Replacements in a minibinder against GTP cyclohydrolase 1

The target is GTP cyclohydrolase 1 from Actinomycetota: MVAGLAELLSCPAWEFTTFPNREGQHELVLARDVPFTSLCAHHLLPFSGTAHVGVIPGQRIAGLSKLARTVETFAARMQVQEELGQQIATFLEERLECRGVGVVLTAEHLCMTRRGVRALGSDTVTIACRGALRDDPAARAEFLQLAVPQVRRAA

The starting binder is: GSSSELNKAFKKLHKLMVKLYKKFEEDPDFLEKYMKFIEKNPELRKLFKKIYKAQNYEDFLDDDDLEELAKALEKMIEPIEDYMKKLER

Structure prediction before any mutation:
Amino acid sequence: MVAGLAELLSCPAWEFTTFPNREGQHELVLARDVPFTSLCAHHLLPFSGTAHVGVIPGQRIAGLSKLARTVETFAARMQVQEELGQQIATFLEERLECRGVGVVLTAEHLCMTRRGVRALGSDTVTIACRGALRDDPAARAEFLQLAVPQVRRAA
Amino acid sequence: GSSSELNKAFKKLHKLMVKLYKKFEEDPDFLEKYMKFIEKNPELRKLFKKIYKAQNYEDFLDDDDLEELAKALEKMIEPIEDYMKKLER
């Protein structure tokens, strides 16, 4: 966690490069288990976890590394977890002109972990969806089934 | 100009957060004390909210707004640093 915090608020310049969707790609593209650490705007305490970012391509596409980089960029500032997800979803929807975006953040907040030791591995899940991943129940269900952690099997 | 002052303030904040986090790892009781300190300081919580909102619109801020953001960061950092120094005994 100290190493993740050392990268906090550091935001190297980079460009979100996109390309025309010439091949007509239309299936869900999902970047899963993207790690992030951020700083909670309420107490300046870190929260960290994983993001799952799904995109149904529209007019433009981006490399898979750009989805992960977007999560890292928005996380590298003071944040509120739900708003972090919304900011990522809005950015991707606007830059990719996509048919749908889904962002699931699962994070452990330092204040809740250290105070609430009675809850085993407590975390907070937030969901931000746009377009088809918000409005089409079948597409939304498919995305959430792939992204939201299920009840754990033993070990 | 004003962007330079903001960058200095963010670098100070980053150094402060690294120190805070190391302290959280070293002293299991420090987190609760820190949270109580923040909760009892409403002016500091107002600064957190102000800074959070401003950073989300950084690209639209003029030089005066950027200078005010830098001042808010400094006002936020100082009480936390003072608090940490009091606990170093």

All structures and binding outcomes here are computed, not measured.

Q: Binder Y52, in helix 3, lies against target A41, M78, Q79 and V80 and hydrogen-bonds to E83; binder E25, in helix 1, has no steady contact. Do E25->D and Y52->F leave binding better or worse than in the parent, the best design so far?

A: Worse, by prediction. The binder shifts, and F52 loses target M78 and the E83 bond, plausibly for want of the hydroxyl, though E25->D may contribute.

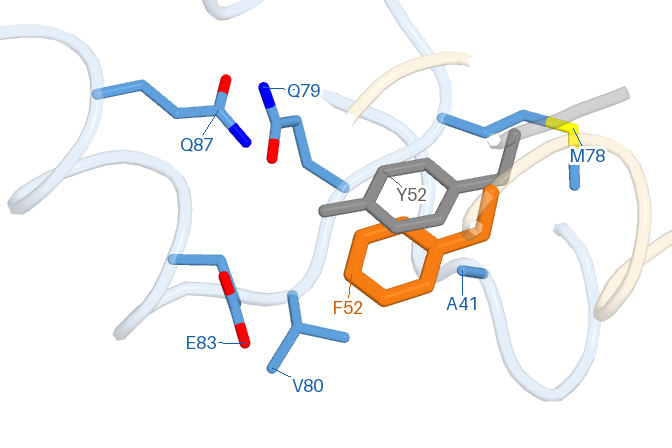
Y52->F (old side chain gray, new orange) beside target M78, V80 and E83 (blue). Here and below, any dashes link polar atoms that lie close in one sampled model; the text goes by what most predictions agree on, which may be fewer bonds.

Q: In helix 1, binder Y21 touches target V2, L5 and P46, while binder K22 has no lasting partner. What consequence do Y21->V and K22->P have for binding?

A: Predicted binding becomes stronger, and this mutant becomes the parent. V21 keeps target V2 and P46. Binder F10 gains target L9, binder L13 gains target L44, and binder E39 hydrogen-bonds to target H43. Either the smaller side chain or the proline may help the helix settle.

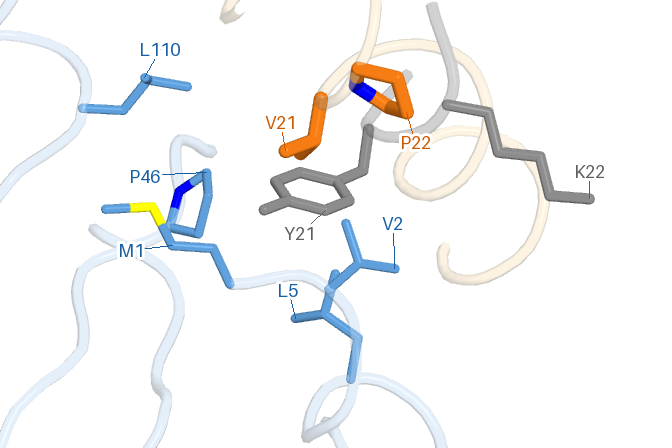
Y21->V and K22->P near target V2, L5 and P46.

Q: Binder F24, in helix 1, rests on target L45 and L110; binder E32, in helix 2, grazes target R114. How do F24->D and E32->M alter recognition of the target?

A: Modelled recognition worsens greatly. D24 only brushes target R118, and although M32 meets target R115, the binder shifts and helix 1 sheds other contacts. Putting a charge beside two leucines is the likelier cause.

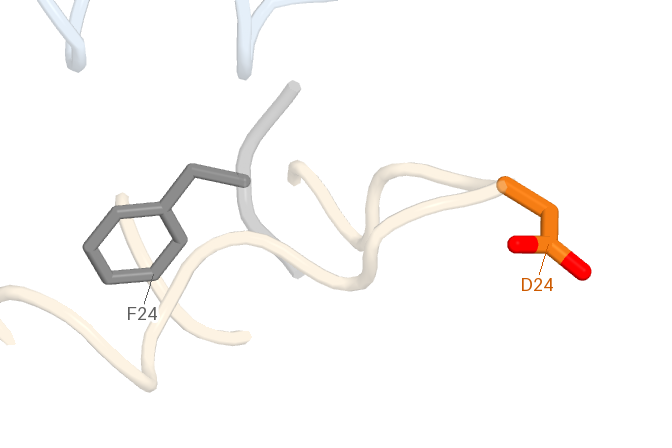
F24->D, with the parent laid onto the new pose and no target residue close enough to draw.

Q: In helix 3, binder Q55 hydrogen-bonds to target R77 and the M78 backbone, and binder N56 bonds to both of these and target Q79. Would the mutant with Q55->I and N56->Y be expected to bind less well than the parent?

A: Yes, its predicted binding is far weaker. No reliable pose emerges, so the new contacts are unknown. Removing both amides may undo the polar attachment to this target loop.

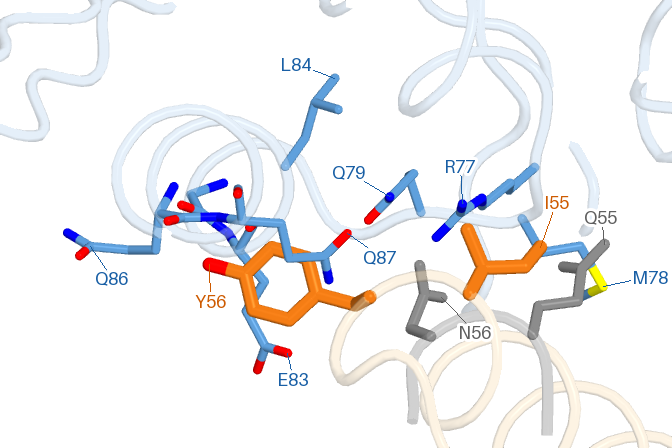
Q55->I and N56->Y laid onto the parent's pose, near target R77, M78 and Q79.

Q: Binder F24 covers target L45 and L110, and binder M76, in helix 4, touches target L44. Does the mutant with F24->L and M76->P bind less well than the parent?

A: Yes, it is predicted to bind far less well, and it cannot be placed with confidence. Leucine offers less surface than the ring, and proline may disrupt helix 4; either could be responsible.

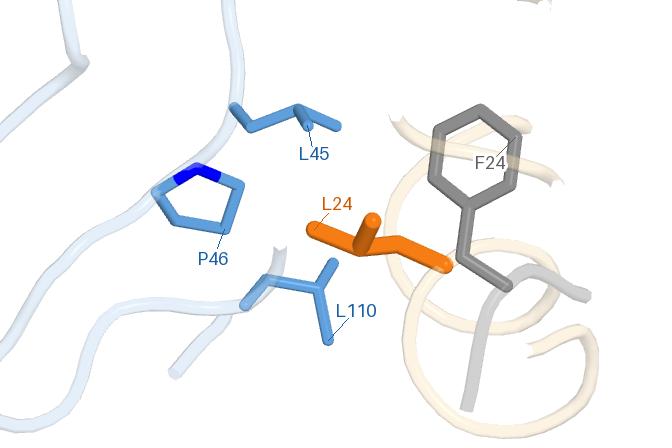
F24->L laid onto the parent's pose, beside target L45, P46 and L110.

Q: Binder Y34, in helix 2, touches target L45 and hydrogen-bonds to the H43 backbone; binder Q55 holds target R77 and M78. Do Y34->V and Q55->M leave binding better or worse?

A: Much worse in the prediction, with no dependable pose. Both replacements remove groups that bond to the target backbone, probably loosening two anchors at once.

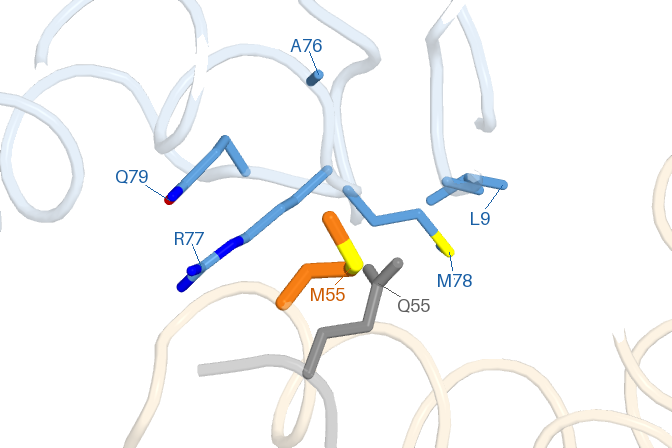
Q55->M laid onto the parent's pose, near target R77 and M78.

Q: Binder H14, in helix 1, touches target L5 and A6 and hydrogen-bonds to the A6 backbone. What consequence does H14->M have?

A: Computed binding becomes stronger, and this mutant is the new parent. M14 nestles against target L8, L9 and L39, while binder F10 moves from target L9 to L39, R77 and M78. A flexible nonpolar side chain apparently suits these leucines well enough to outweigh the lost bond.

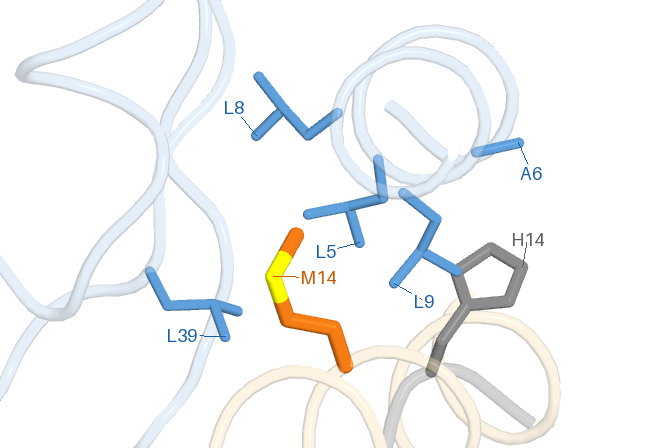
H14->M among target L8, L9 and L39.

Q: Binder E39, in helix 2, hydrogen-bonds to target H43. How does E39->Y alter recognition?

A: Recognition is predicted to worsen. Y39 hardly reaches target H43, and binder M35 loses target C111. The carboxylate seems a better partner for this histidine than a bulky ring.

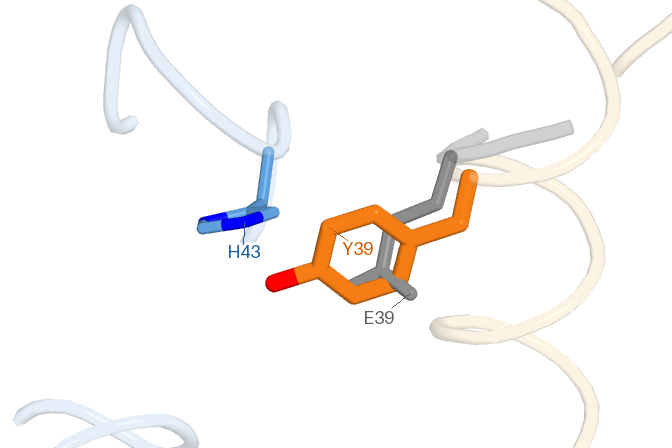
E39->Y near target H43, with the parent laid onto the new pose.

Q: Binder M17, in helix 1, touches target L44; binder Y34 meets target L45 and bonds to the H43 backbone. Would M17->I and Y34->F be expected to weaken binding?

A: Yes, the mutant is expected to bind less well. I17 touches target L39 and L44, and F34 touches target L44 and L45, but the backbone bond is gone. Losing the hydroxyl may cost more than the added packing returns, though neither replacement is tested alone.

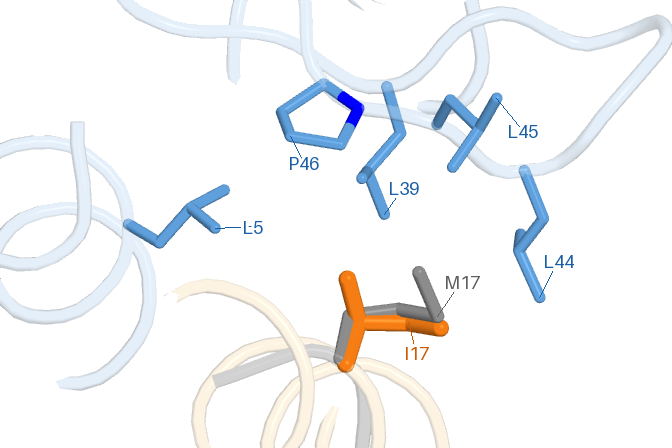
M17->I beside target L39 and L44.

Q: Binder L13, in helix 1, lies against target L44, and binder E39 bonds to target H43. Does the mutant with L13->Y and E39->V bind less well?

A: Yes, less well as modelled. Y13 adds a hydrogen bond to the target L44 backbone, but V39 has no steady contact and binder M17 loses target L44. The missing bond to target H43 is again a likely cost.

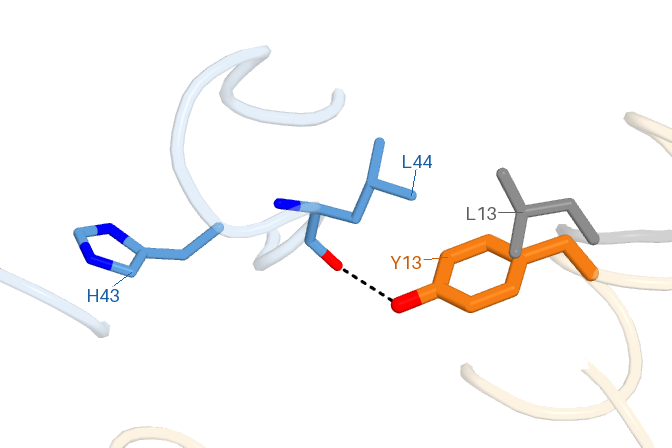
L13->Y beside target H43 and L44.

Q: In the parent's helix 1, K11 touches target L9 and P22 now touches target V2. Do K11->F and P22->R leave binding better or worse?

A: Worse, by prediction. Both positions keep their partners, yet binder F10 loses target L39 and M78, and the binder Q55 backbone loses its bond to target R77. The harm may therefore be indirect.

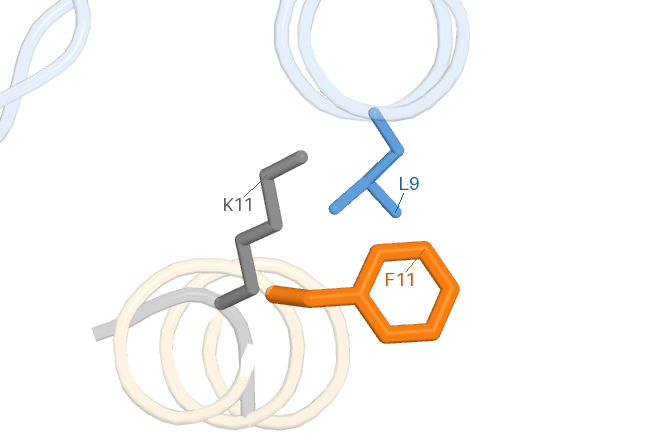
K11->F next to target L9.

Q: Binder P22 touches target V2, while binder Q55 lies against and hydrogen-bonds to target R77 and M78. What consequence do P22->H and Q55->Y have?

A: Predicted binding becomes weaker. H22 has no stable contact, and Y55 leans on target R77 with neither hydrogen bond. This fits the earlier suggestion that the loop favors glutamine here, although position 55 never changes alone.

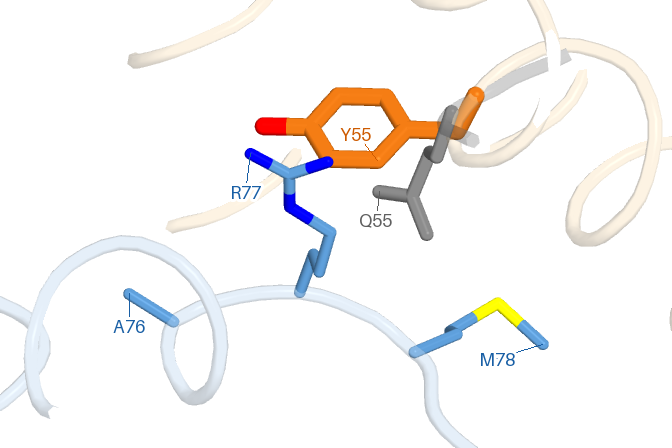
Q55->Y beside target A76, R77 and M78.

Q: Binder F10, in helix 1, touches target L39, R77 and M78; binder Y52 spans target A41, M78, Q79, V80 and E83. How do F10->Y and Y52->P alter recognition?

A: Modelled recognition worsens. Y10 loses target L39, P52 makes no steady contact, and binder F48 loses target L44 and M78. Proline removes a broad aromatic surface and may also distort helix 3.

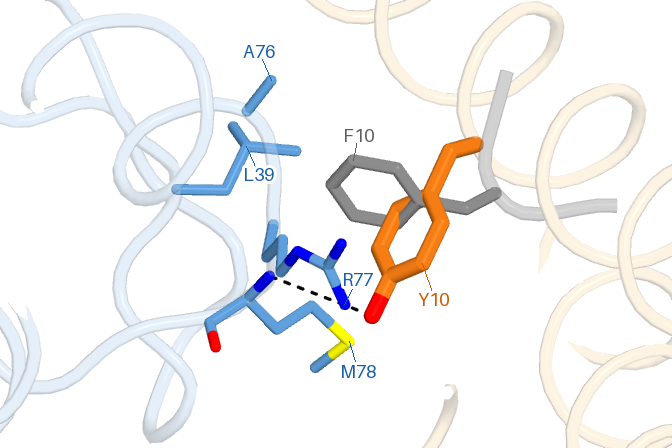
F10->Y near target L39, R77 and M78.

Q: Binder M35, in helix 2, fits against target H43, L45 and C111. Would the M35->F mutant be expected to bind less well than the parent?

A: Yes, its modelled binding is weaker. F35 keeps those partners and adds target R114, but binder L31 loses target L110 and R114, and binder E39 loses its bond to target H43. The rigid ring probably displaces its neighbors.

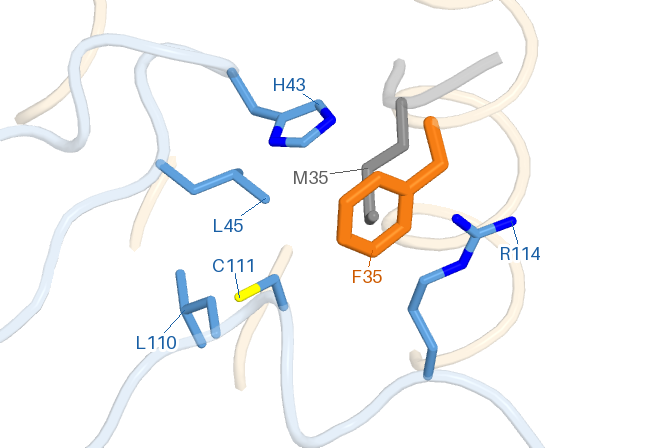
M35->F among target H43, L45, C111 and R114.

Q: Binder V18, in helix 1, touches target L5, and binder E39 bonds to target H43. Does the mutant with V18->G and E39->L bind less well?

A: Yes, it is computed to bind less well. Each new residue only skims the old partner. Glycine gives up packing and may loosen the helix, while leucine cannot supply the hydrogen bond.

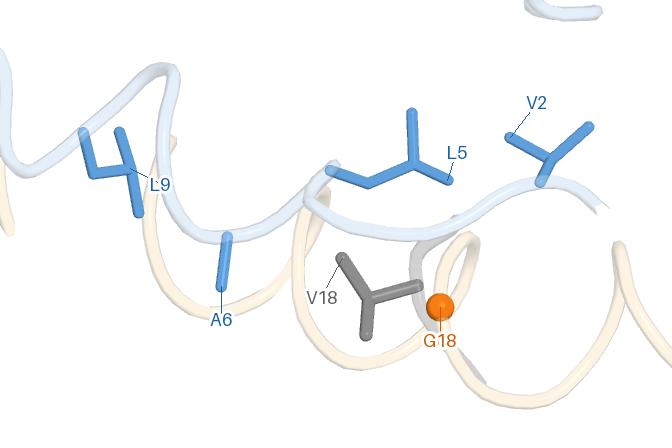
V18->G near target V2, L5 and L9.

Q: Binder E32 now has no steady contact, while binder M35 meets target H43, L45 and C111. Do E32->R and M35->Q leave binding better or worse?

A: Worse, according to the prediction. R32 finds no lasting partner, and Q35 retains only target L45. Glutamine is close to methionine in size but probably too polar for this spot.

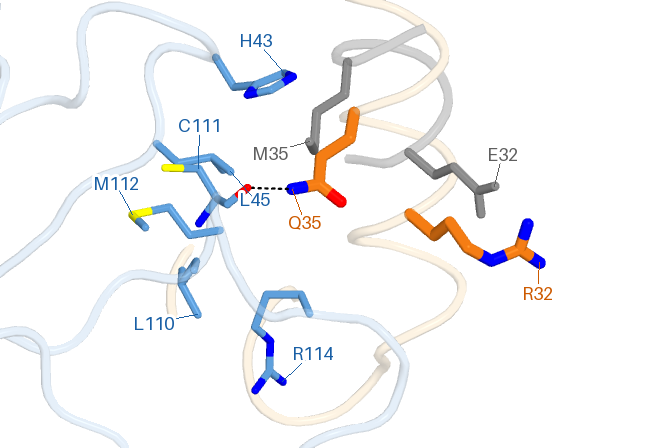
M35->Q and E32->R near target H43, L45 and C111.

Q: Binder F10 touches target L39, R77 and M78, and binder Y52 covers the target patch around A41 and V80. What consequence do F10->H and Y52->F have?

A: Binding is expected to weaken. F52 keeps the parent's contacts, but H10 holds only target R77, and binder Q55 loses its backbone bond to that arginine. The smaller, more polar ring at position 10 is the likelier cause.

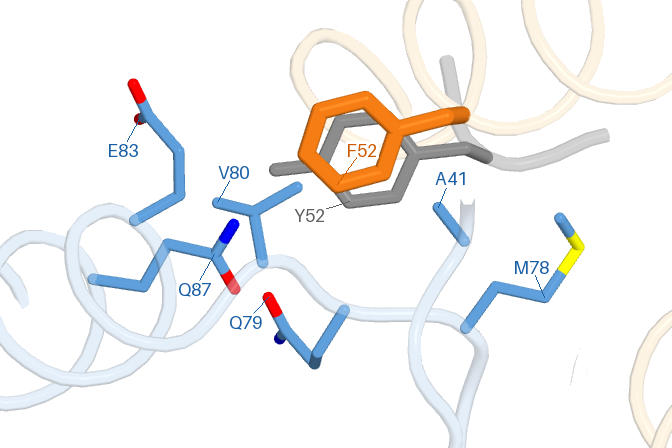
Y52->F beside target A41, M78, V80 and E83.

Q: In helix 3, binder F48 touches target L44 and M78, and binder N56 hydrogen-bonds to target Q79 and Q87. How do F48->M and N56->H alter recognition?

A: Predicted recognition improves, and both replacements are kept. M48 adds target H42 and H43, while H56 merely grazes target E83. The binder shifts: its L6 and N7 reach target R77, and its M14 leaves target L8 and L9. Flexible methionine may permit a closer fit, but the credit cannot be separated.

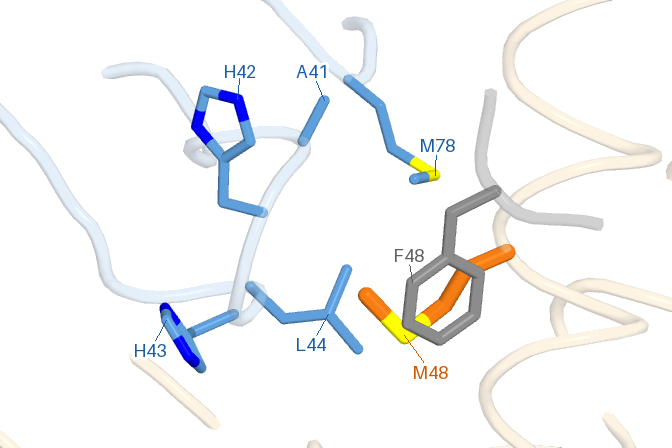
F48->M among target H42, H43, L44 and M78.

The best design carries H14->M, Y21->V, K22->P, F48->M and N56->H, and is predicted to bind far better than the start: GSSSELNKAFKKLMKLMVKLVPKFEEDPDFLEKYMKFIEKNPELRKLMKKIYKAQHYEDFLDDDDLEELAKALEKMIEPIEDYMKKLER

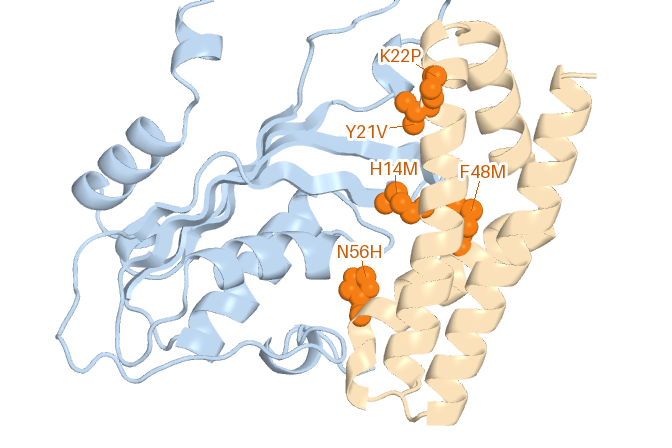
The final complex, with the target pale blue, the binder pale orange and the changed side chains as orange spheres.

The predictions favor nonpolar side chains over target L39, L44, L45, P46, M78 and L110. On the binder, that means phenylalanine at 10 and 24, leucine at 13 and 31, compact valine at 21, and flexible methionine at 14, 17, 35 and 48. They also favor well-placed hydrogen bonds: binder Y34 and E39 to target H43, binder Y52 to target E83, and binder Q55 to the target M78 backbone. The evidence is most direct at binder positions 14, 35 and 39, each changed alone; the rest comes from paired replacements or modelled contacts.

The predictions argue against a charge at binder position 24, more polar residues at 10 or 35, a ring at 35, and removing the hydrogen-bonding groups at 34, 39, 52 or 55. Proline depends on its place: it accompanies a predicted gain at 22, but losses at 52 and 76.